# A nanobody against a DprA winged helix domain

The target is a DprA winged helix domain-containing protein from a Spirochaetales bacterium.

Target sequence: MELSGTSFPLGSKEARQAVRLVKILKGAKLTTGALGLALECDEATLLPQLIDLELNGVVEYKKGEGWQLRQELSC

Starting nanobody, numbered sequentially rather than by an antibody scheme: QVKLQESGGGLVQPGESLTLSCAVSVRISSLDAAGWYRQAPGKQREMVASIFSSGSARYLDSVKGRFTVSRDNTKNTVKLQMNSLKPEDTAIYYCNAYRFYRGELDQYWGQGTQVTVSS

Predicted starting complex, target first:
């Protein structure tokens, strides 16, 4: 079972979505809008989950480029 | 631009308390999240506590139950109540905020305030 890297409860919708976010961002850099399209989820719903992942050191936001996995993570 | 100014740091003994405050130059309701990071000498900066616009808070595991992050919308400040302080809490504490606007996430930092916990 992969770690979601999120502060949301295990088994919650948010924790499952965090795992999907991490998988989509493996080797990729995507805007918030592109992630919304890929996950069929609006930006307002995704944003708290993405910020939570950044606060936990899992992802990072690069202005003008989008979201990516933080470089020091190993999977 | 959002400006953040910390206050309330100082030197205390183990077991004592401190309250950090962060004055925010914009309405706090316009921020998607705000909170505190810390950096001890020779260590990487780490998230300590953050509070989302929803009111939900996140904490570093080692400070849970001892630290509380909150917002004061009237004074336009973010506060960190630090209880039962330990020497390992010694660090520079930085106020931090996130603001999402038109597809971009902006992140803002204060200048930092020193907290020293020693006997």

All structures and changes in binding described here are computed predictions, not measurements.

## R58Y

In the starting binder, R58 of CDR2 rests against target S7 and forms a salt bridge with target D52. Replacing it with tyrosine is predicted to destabilize the complex greatly, so the starting design remains the running best. The mutant cannot be placed reliably on the target. The starting interface may depend on the charge pair, which a neutral tyrosine cannot supply.

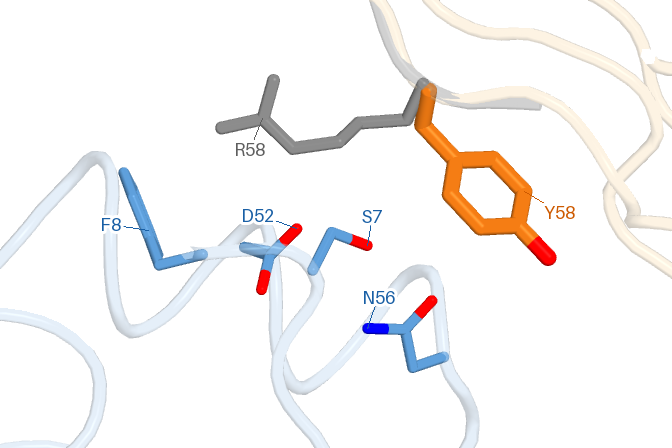
R58Y laid onto the earlier pose near target S7, F8, D52 and N56, with the old side chain gray, the new one orange and target residues blue. Dashes in these pictures mark polar contacts in a single prediction; the text counts only contacts that most of the models share.

## L105W

Binder L105, in CDR3, lies against a hydrophobic patch formed by target I51, Y61 and W67. With tryptophan here, predicted binding is weaker, and the leucine stays. No trustworthy pose emerges, but the indole may simply be too bulky for the site.

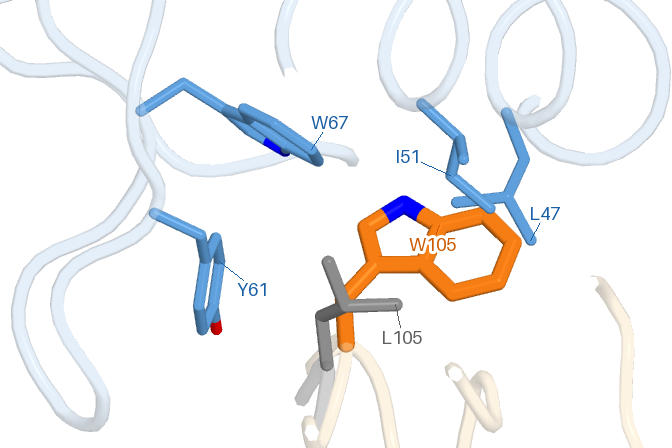
L105W laid onto the earlier pose, with target L47, I51, Y61 and W67.

## D32Y/F52I/Y98R

Binder D32, in CDR1, only grazes target L47 and I51. In CDR2, F52 covers target P48, I51, D52 and L55, while Y98 in CDR3 contacts target I51, E54 and L55 and hydrogen-bonds to E54. The triple mutant is a better predicted binder and becomes the running best.

Y32 lies on target A44, L47 and P48, I52 keeps the phenylalanine's partners, and R98 forms a salt bridge with target E54. Binder A33 now reaches target I51, and L105 gains target L47 and a backbone hydrogen bond to target Y61. An aromatic ring plausibly suits the nonpolar helix face better than a carboxylate, though the gain belongs to the mutations as a group.

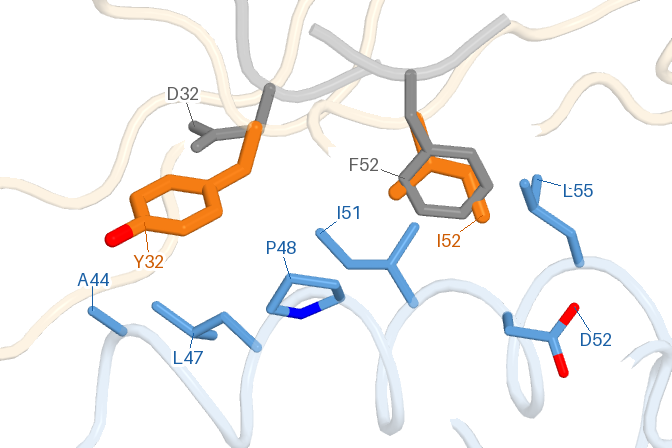
F52I and D32Y with target A44, L47, P48, I51, D52 and L55.

## R58Y on the D32Y/F52I/Y98R background

Binder R58 now touches target S7 and L55, hydrogen-bonds to S7 and retains its salt bridge with target D52. This time the tyrosine is predicted to strengthen binding, and it is carried forward.

Y58 hydrogen-bonds to target D52 and lies against both D52 and L55, from which binder I52 withdraws. The ring seems to take over surface that its neighbor had covered, while the hydroxyl satisfies the carboxylate. The same mutation thus has opposite predicted effects in different backgrounds, perhaps because the smaller residue at binder position 52 leaves room for the ring.

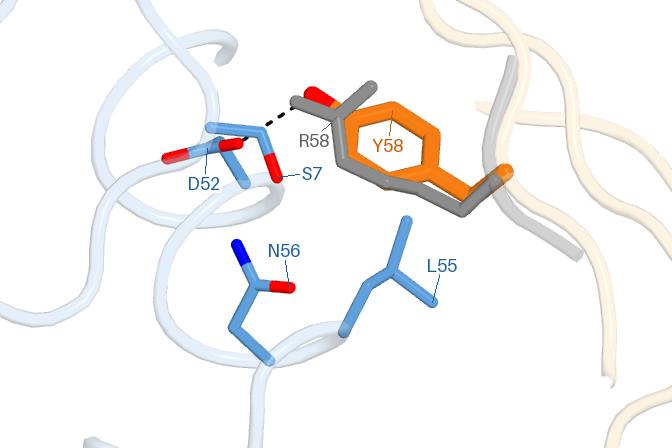
R58Y with target S7, D52, L55 and N56.

## Y32I/E104M

Binder Y32 spans target A44, L47 and P48, and E104 in CDR3 hydrogen-bonds to target Y61 and the backbone of G64. Predicted binding is sharply reduced, and neither mutation is kept.

I32 touches target L47, P48 and I51 but misses A44, and M104 finds no lasting partner. Binder F100 loses target T32, while L105 loses target I51 and its backbone bond to Y61. Methionine is a poor hydrogen-bond acceptor, which may help explain why CDR3 loosens.

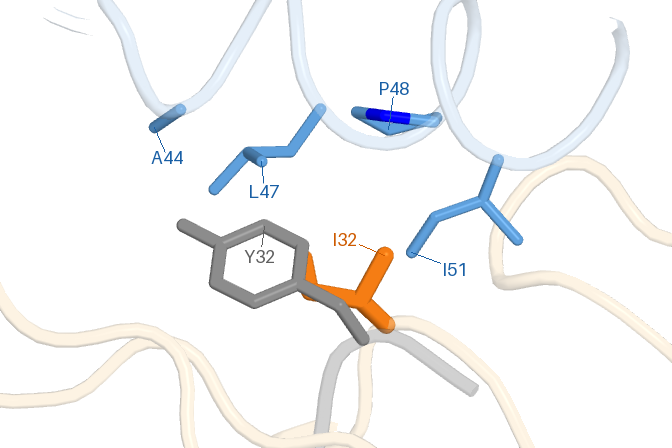
Y32I with target A44, L47, P48 and I51.

## Y32D/Y58F

This mutant restores aspartate where binder Y32 covers target A44, L47 and P48, and removes the hydroxyl through which binder Y58 bonds to target D52. It is a much poorer predicted binder, and the running best stands.

D32 hardly reaches target L47 and I51, and binder L105 loses L47. F58 still lies on target D52 and L55 but cannot form the hydrogen bond. Lost packing and the lost polar link could both contribute.

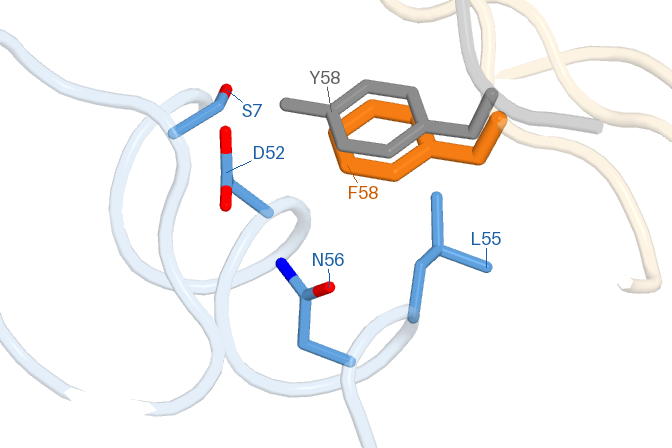
Y58F with target S7, D52, L55 and N56.

## S50E/Y58I/F100W

In CDR2, binder S50 touches target L55, and Y58 engages target D52 and L55. F100 in CDR3 rests on target T32, E43 and L47. Together the mutations are predicted to weaken binding severely, and they are dropped.

The pose is too uncertain to read contacts from. A carboxylate beside target L55 and the loss of a donor for D52 are both plausible costs, and the tryptophan's part is unknown.

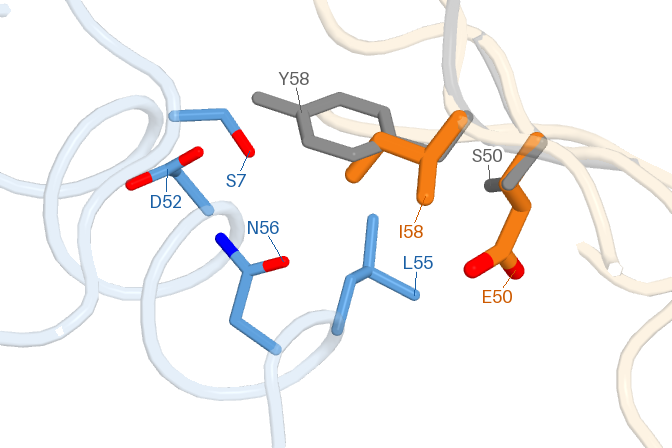
Y58I and S50E laid onto the earlier pose, with target S7, D52, L55 and N56.

## Y32L/S54Y/F100R

Binder Y32 lies on target A44, L47 and P48, S54 in CDR2 just brushes target F8, and F100 meets target T32, E43 and L47. Predicted binding is far weaker, leaving the running best in place.

Some new contacts look attractive: Y54 reaches target F8 and P48, and R100 pairs with target E43 while touching L47. However, L32 contacts only target L47 and I51, binder A33 loses I51, and L105 loses L47. The added salt bridge apparently cannot offset thinner packing along the helix.

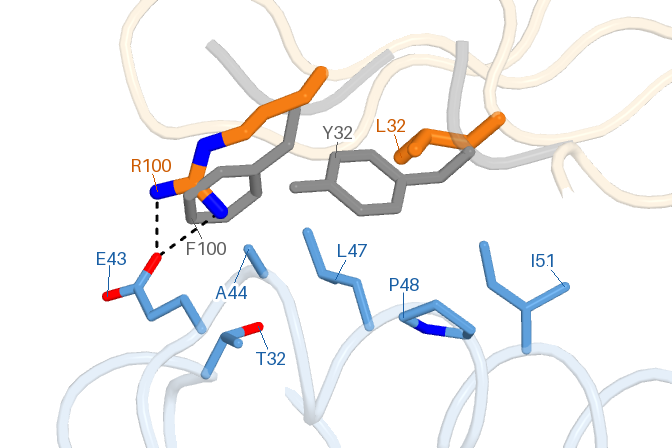
Y32L and F100R with target T32, E43, A44, L47, P48 and I51.

## S50V/L105D

Binder S50 adjoins target L55, while L105 nestles among target L47, I51, Y61 and W67, its backbone bonded to Y61. The pair is predicted to destabilize the complex markedly and is discarded. No dependable pose is found. Burying a charge in a hydrophobic patch is the likelier problem, although the valine's effect cannot be separated.

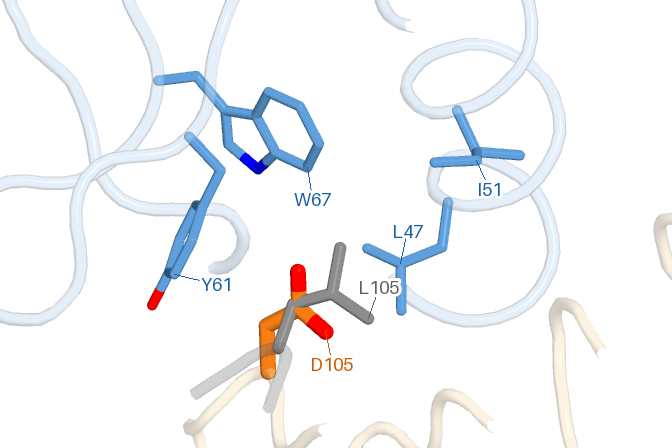
L105D with target L47, I51, Y61 and W67.

## F100S

The ring of binder F100 contacts target T32, E43 and L47. With serine in its place, predicted binding is essentially unchanged, and the running best keeps phenylalanine.

S100 gives up the packing but hydrogen-bonds to target E43. The exchange appears roughly even, suggesting that this part of the target accepts either a nonpolar surface or a hydrogen-bond donor.

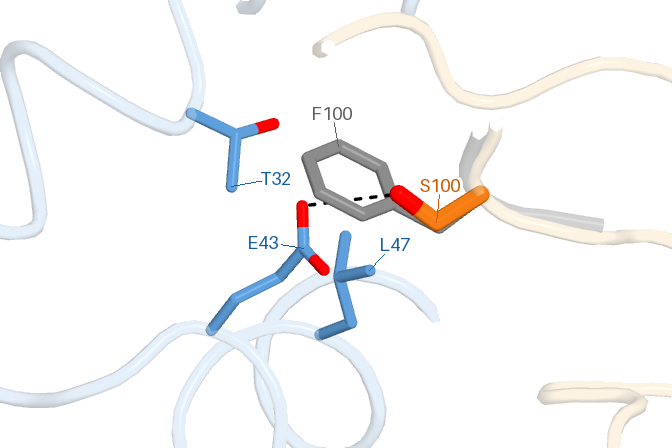
F100S with target T32, E43 and L47.

## Y58N/F100L/D106K

Binder Y58 engages target D52 and L55, F100 rests on target T32, E43 and L47, and D106 in CDR3 forms a salt bridge with target K63. This mutant is a far poorer predicted binder and is set aside.

Its placement is uncertain, so any explanation rests on chemistry alone. K106 would face another positive charge, and N58 lacks the reach and surface of a tyrosine.

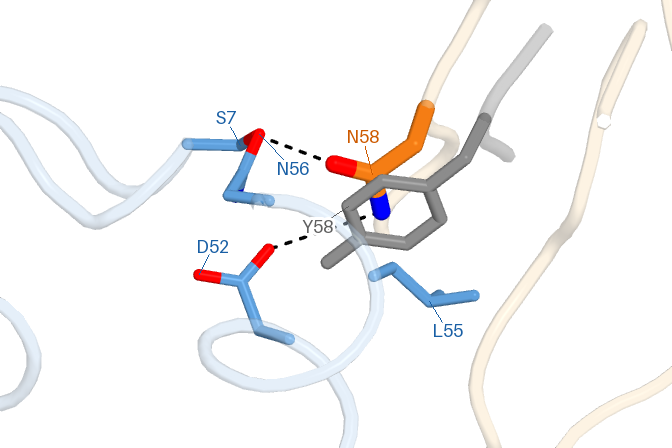
Y58N with target S7, D52, L55 and N56.

## Y32I/Y58R

Both binder tyrosines change here: Y32, on target A44, L47 and P48, and Y58, on target D52 and L55. Predicted binding is greatly reduced, so both are retained.

I32 touches only target L47 and I51. R58 does not recover its salt bridge, instead contacting target L55 and N56 and hydrogen-bonding to N56. Binder I52 regains target D52 and L55, but A33 loses I51 and L105 loses L47. Those same losses accompanied L32, hinting that the ring at binder position 32 helps seat other residues.

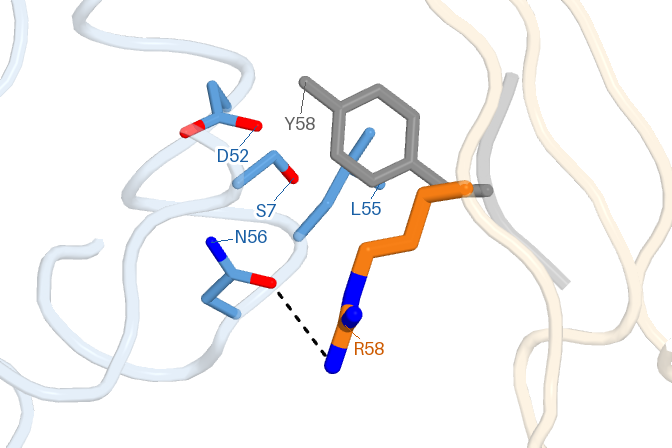
Y58R with target S7, D52, L55 and N56.

## I52L/S54N/L105Y

Binder I52 touches target P48 and I51, S54 skims target F8, and L105 sits among target L47, I51, Y61 and W67. The combination is predicted to weaken binding substantially and is not adopted.

L52 keeps the same partners, and N54 reaches target P48. Y105 trades target L47 for packing and a hydrogen bond with E54, while binder S50 loses target L55. The larger ring may disturb the fit, but the contacts do not account for so large a drop.

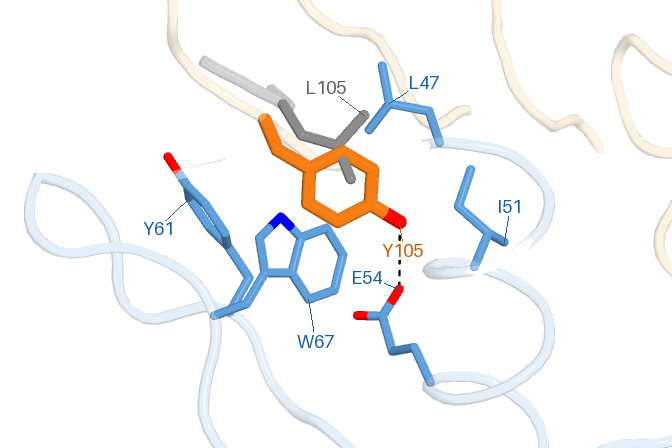
L105Y with target L47, I51, E54, Y61 and W67.

## S54T/L105D

Binder S54 has only a glancing contact with target F8, whereas L105 occupies the patch of target L47, I51, Y61 and W67. Predicted binding is much weaker, and the running best holds. As with S50V/L105D, no convincing pose results. The shared aspartate points to the cost of putting charge on this patch.

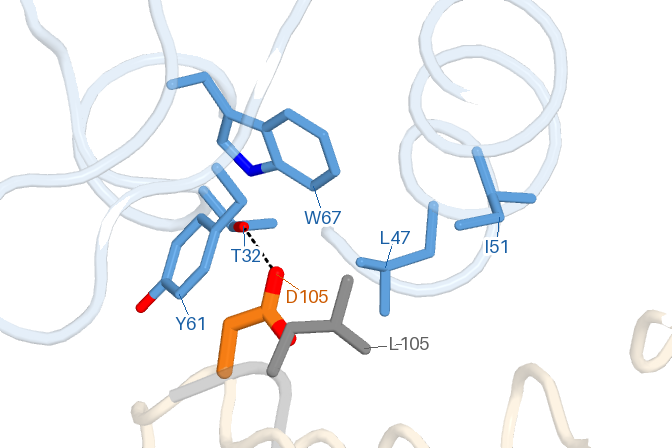
L105D with target T32, L47, I51, Y61 and W67.

## S56L/F100Y

Binder S56, in CDR2, makes no persistent contact with the target, and F100 lies on target T32, E43 and L47. The double mutation is predicted to stabilize the complex, giving a new running best.

L56 settles against target S7 and F8, and binder I52 and S54 now also pack against F8, forming a small cluster around that loop. Y100 keeps the phenylalanine's contacts and adds a hydrogen bond to target E43, combining what phenylalanine and serine offered separately. Either mutation, or both, could supply the gain.

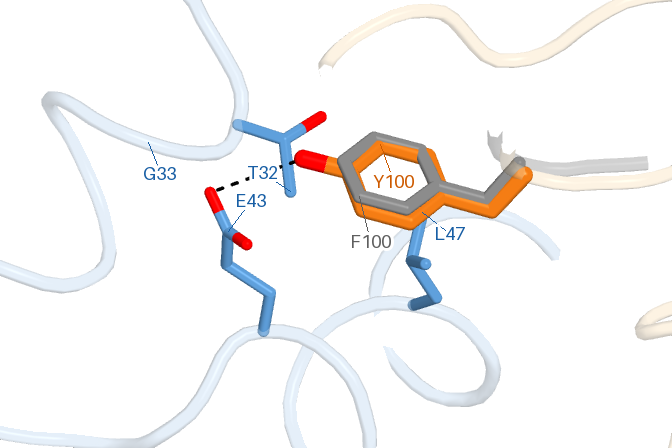
F100Y with target T32, G33, E43 and L47.

## Y32H/R98F/L105N

Binder Y32 covers target A44, L47 and P48, R98 pairs with target E54, and L105 fills the patch beside target Y61 and W67. Predicted binding is drastically reduced, and none of the mutations is kept. The complex cannot be modelled with confidence. Removing a salt bridge while making hydrophobic contact sites more polar is a plausible cause.

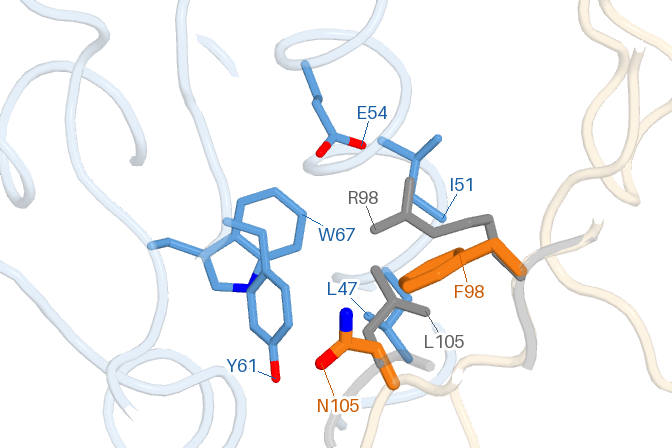
L105N and R98F laid onto the earlier pose, with target L47, I51, E54, Y61 and W67.

## L56I/L105V

Binder L56 rests on target S7 and F8, and L105 on target L47, I51, Y61 and W67. Although both substitutions are conservative, the mutant is a much poorer predicted binder, and the leucines remain.

Without a reliable pose, the cause is unclear. Both replacements branch at the beta carbon and valine is shorter, so shape may matter as much as hydrophobicity.

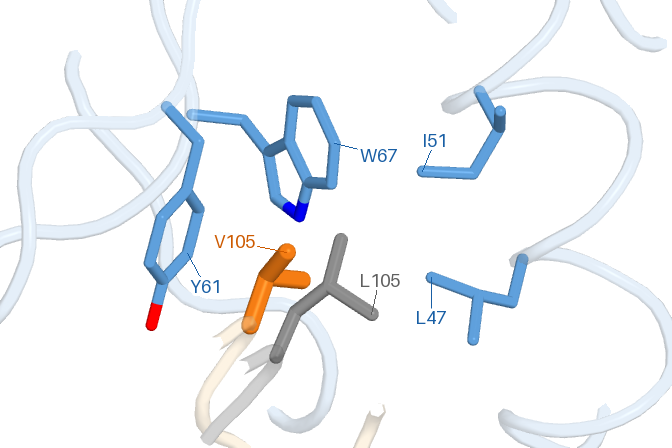
L105V with target L47, I51, Y61 and W67.

## I52Y/E104D

Binder I52 contacts target F8, P48 and I51, and E104 bonds to target Y61 and the G64 backbone. These mutations are predicted to destabilize the complex strongly and are not carried forward.

The binder shifts on the target. Y52 lies on target I51, E54 and L55 and hydrogen-bonds to E54, while the shorter D104 holds only target Y61. Binder Y32 leaves target A44 and P48 for I51, W67 and a hydrogen bond to E54, and A33 loses I51. The bulkier ring and shorter acid seem unable to support the previous arrangement.

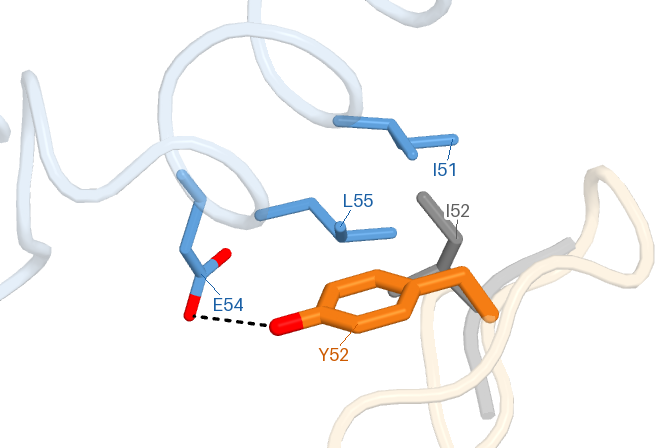
I52Y, with the old binder laid onto the new pose, beside target I51, E54 and L55.

## S50V/S53R/Y100H

In CDR2, binder S50 touches target L55 and S53 grazes target P48. Y100 packs against target T32, E43 and L47 and hydrogen-bonds to E43. Predicted binding is weaker, so the running best is unchanged.

V50 and R53 make the same contacts as the serines. H100 keeps the hydrogen bond but packs only against target L47, and binder I52 loses target I51. Reduced packing may explain the decline, though it cannot be assigned to one mutation.

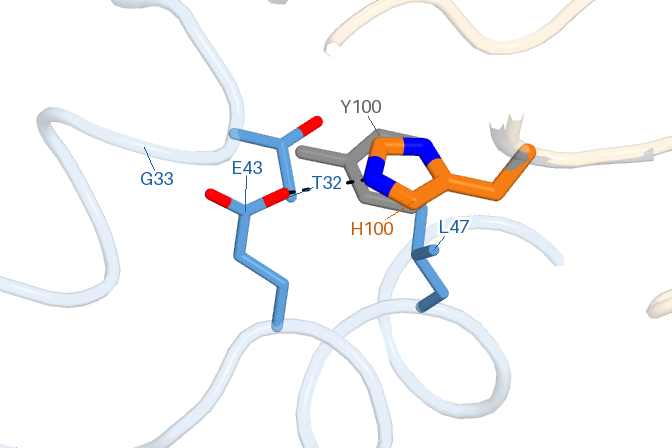
Y100H with target T32, G33, E43 and L47.

## What this target wants from a binder

The best design overall carries D32Y/F52I/S56L/R58Y/Y98R/F100Y. Its predicted binding is far stronger than that of the starting nanobody, and its interface is modelled with confidence.

Final sequence: QVKLQESGGGLVQPGESLTLSCAVSVRISSLYAAGWYRQAPGKQREMVASIISSGLAYYLDSVKGRFTVSRDNTKNTVKLQMNSLKPEDTAIYYCNARRYYRGELDQYWGQGTQVTVSS

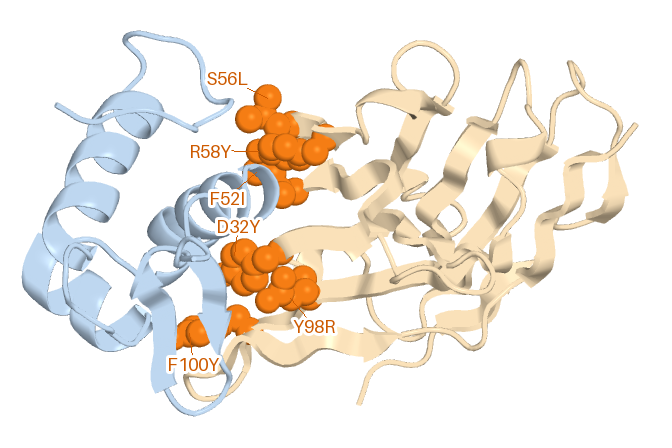
The whole final complex, with the target pale blue, the binder pale orange and side chains that differ from the start shown as orange spheres.

The predictions favor close nonpolar coverage of the target helix running from A44 to L55. Tyrosine at binder position 32 covers target A44, L47 and P48, with binder A33 on I51 and S50 on L55. Leucine at binder position 105 fits among target L47, I51, Y61 and W67, and every mutant that replaces it has weaker predicted binding. Binder I52, S54 and L56 gather around target F8.

Around this core, the predictions favor matched polar partners. Tyrosines at binder positions 58 and 100 combine packing with hydrogen bonds to target D52 and E43, although position 100 also tolerates serine and the benefit of Y58 depends on its background. Binder R98 pairs with target E54, D106 pairs with target K63, and E104 reaches both target Y61 and the G64 backbone.

The predictions disfavor charge or extra bulk at binder position 105. They also disfavor combinations that remove the ring at 32, the tyrosine at 58 once it is established, or the acidic contacts at 104 and 106, though these positions are largely judged alongside other mutations. A new salt bridge or hydrogen bond is unlikely to improve predicted binding if the hydrophobic core loosens as it forms.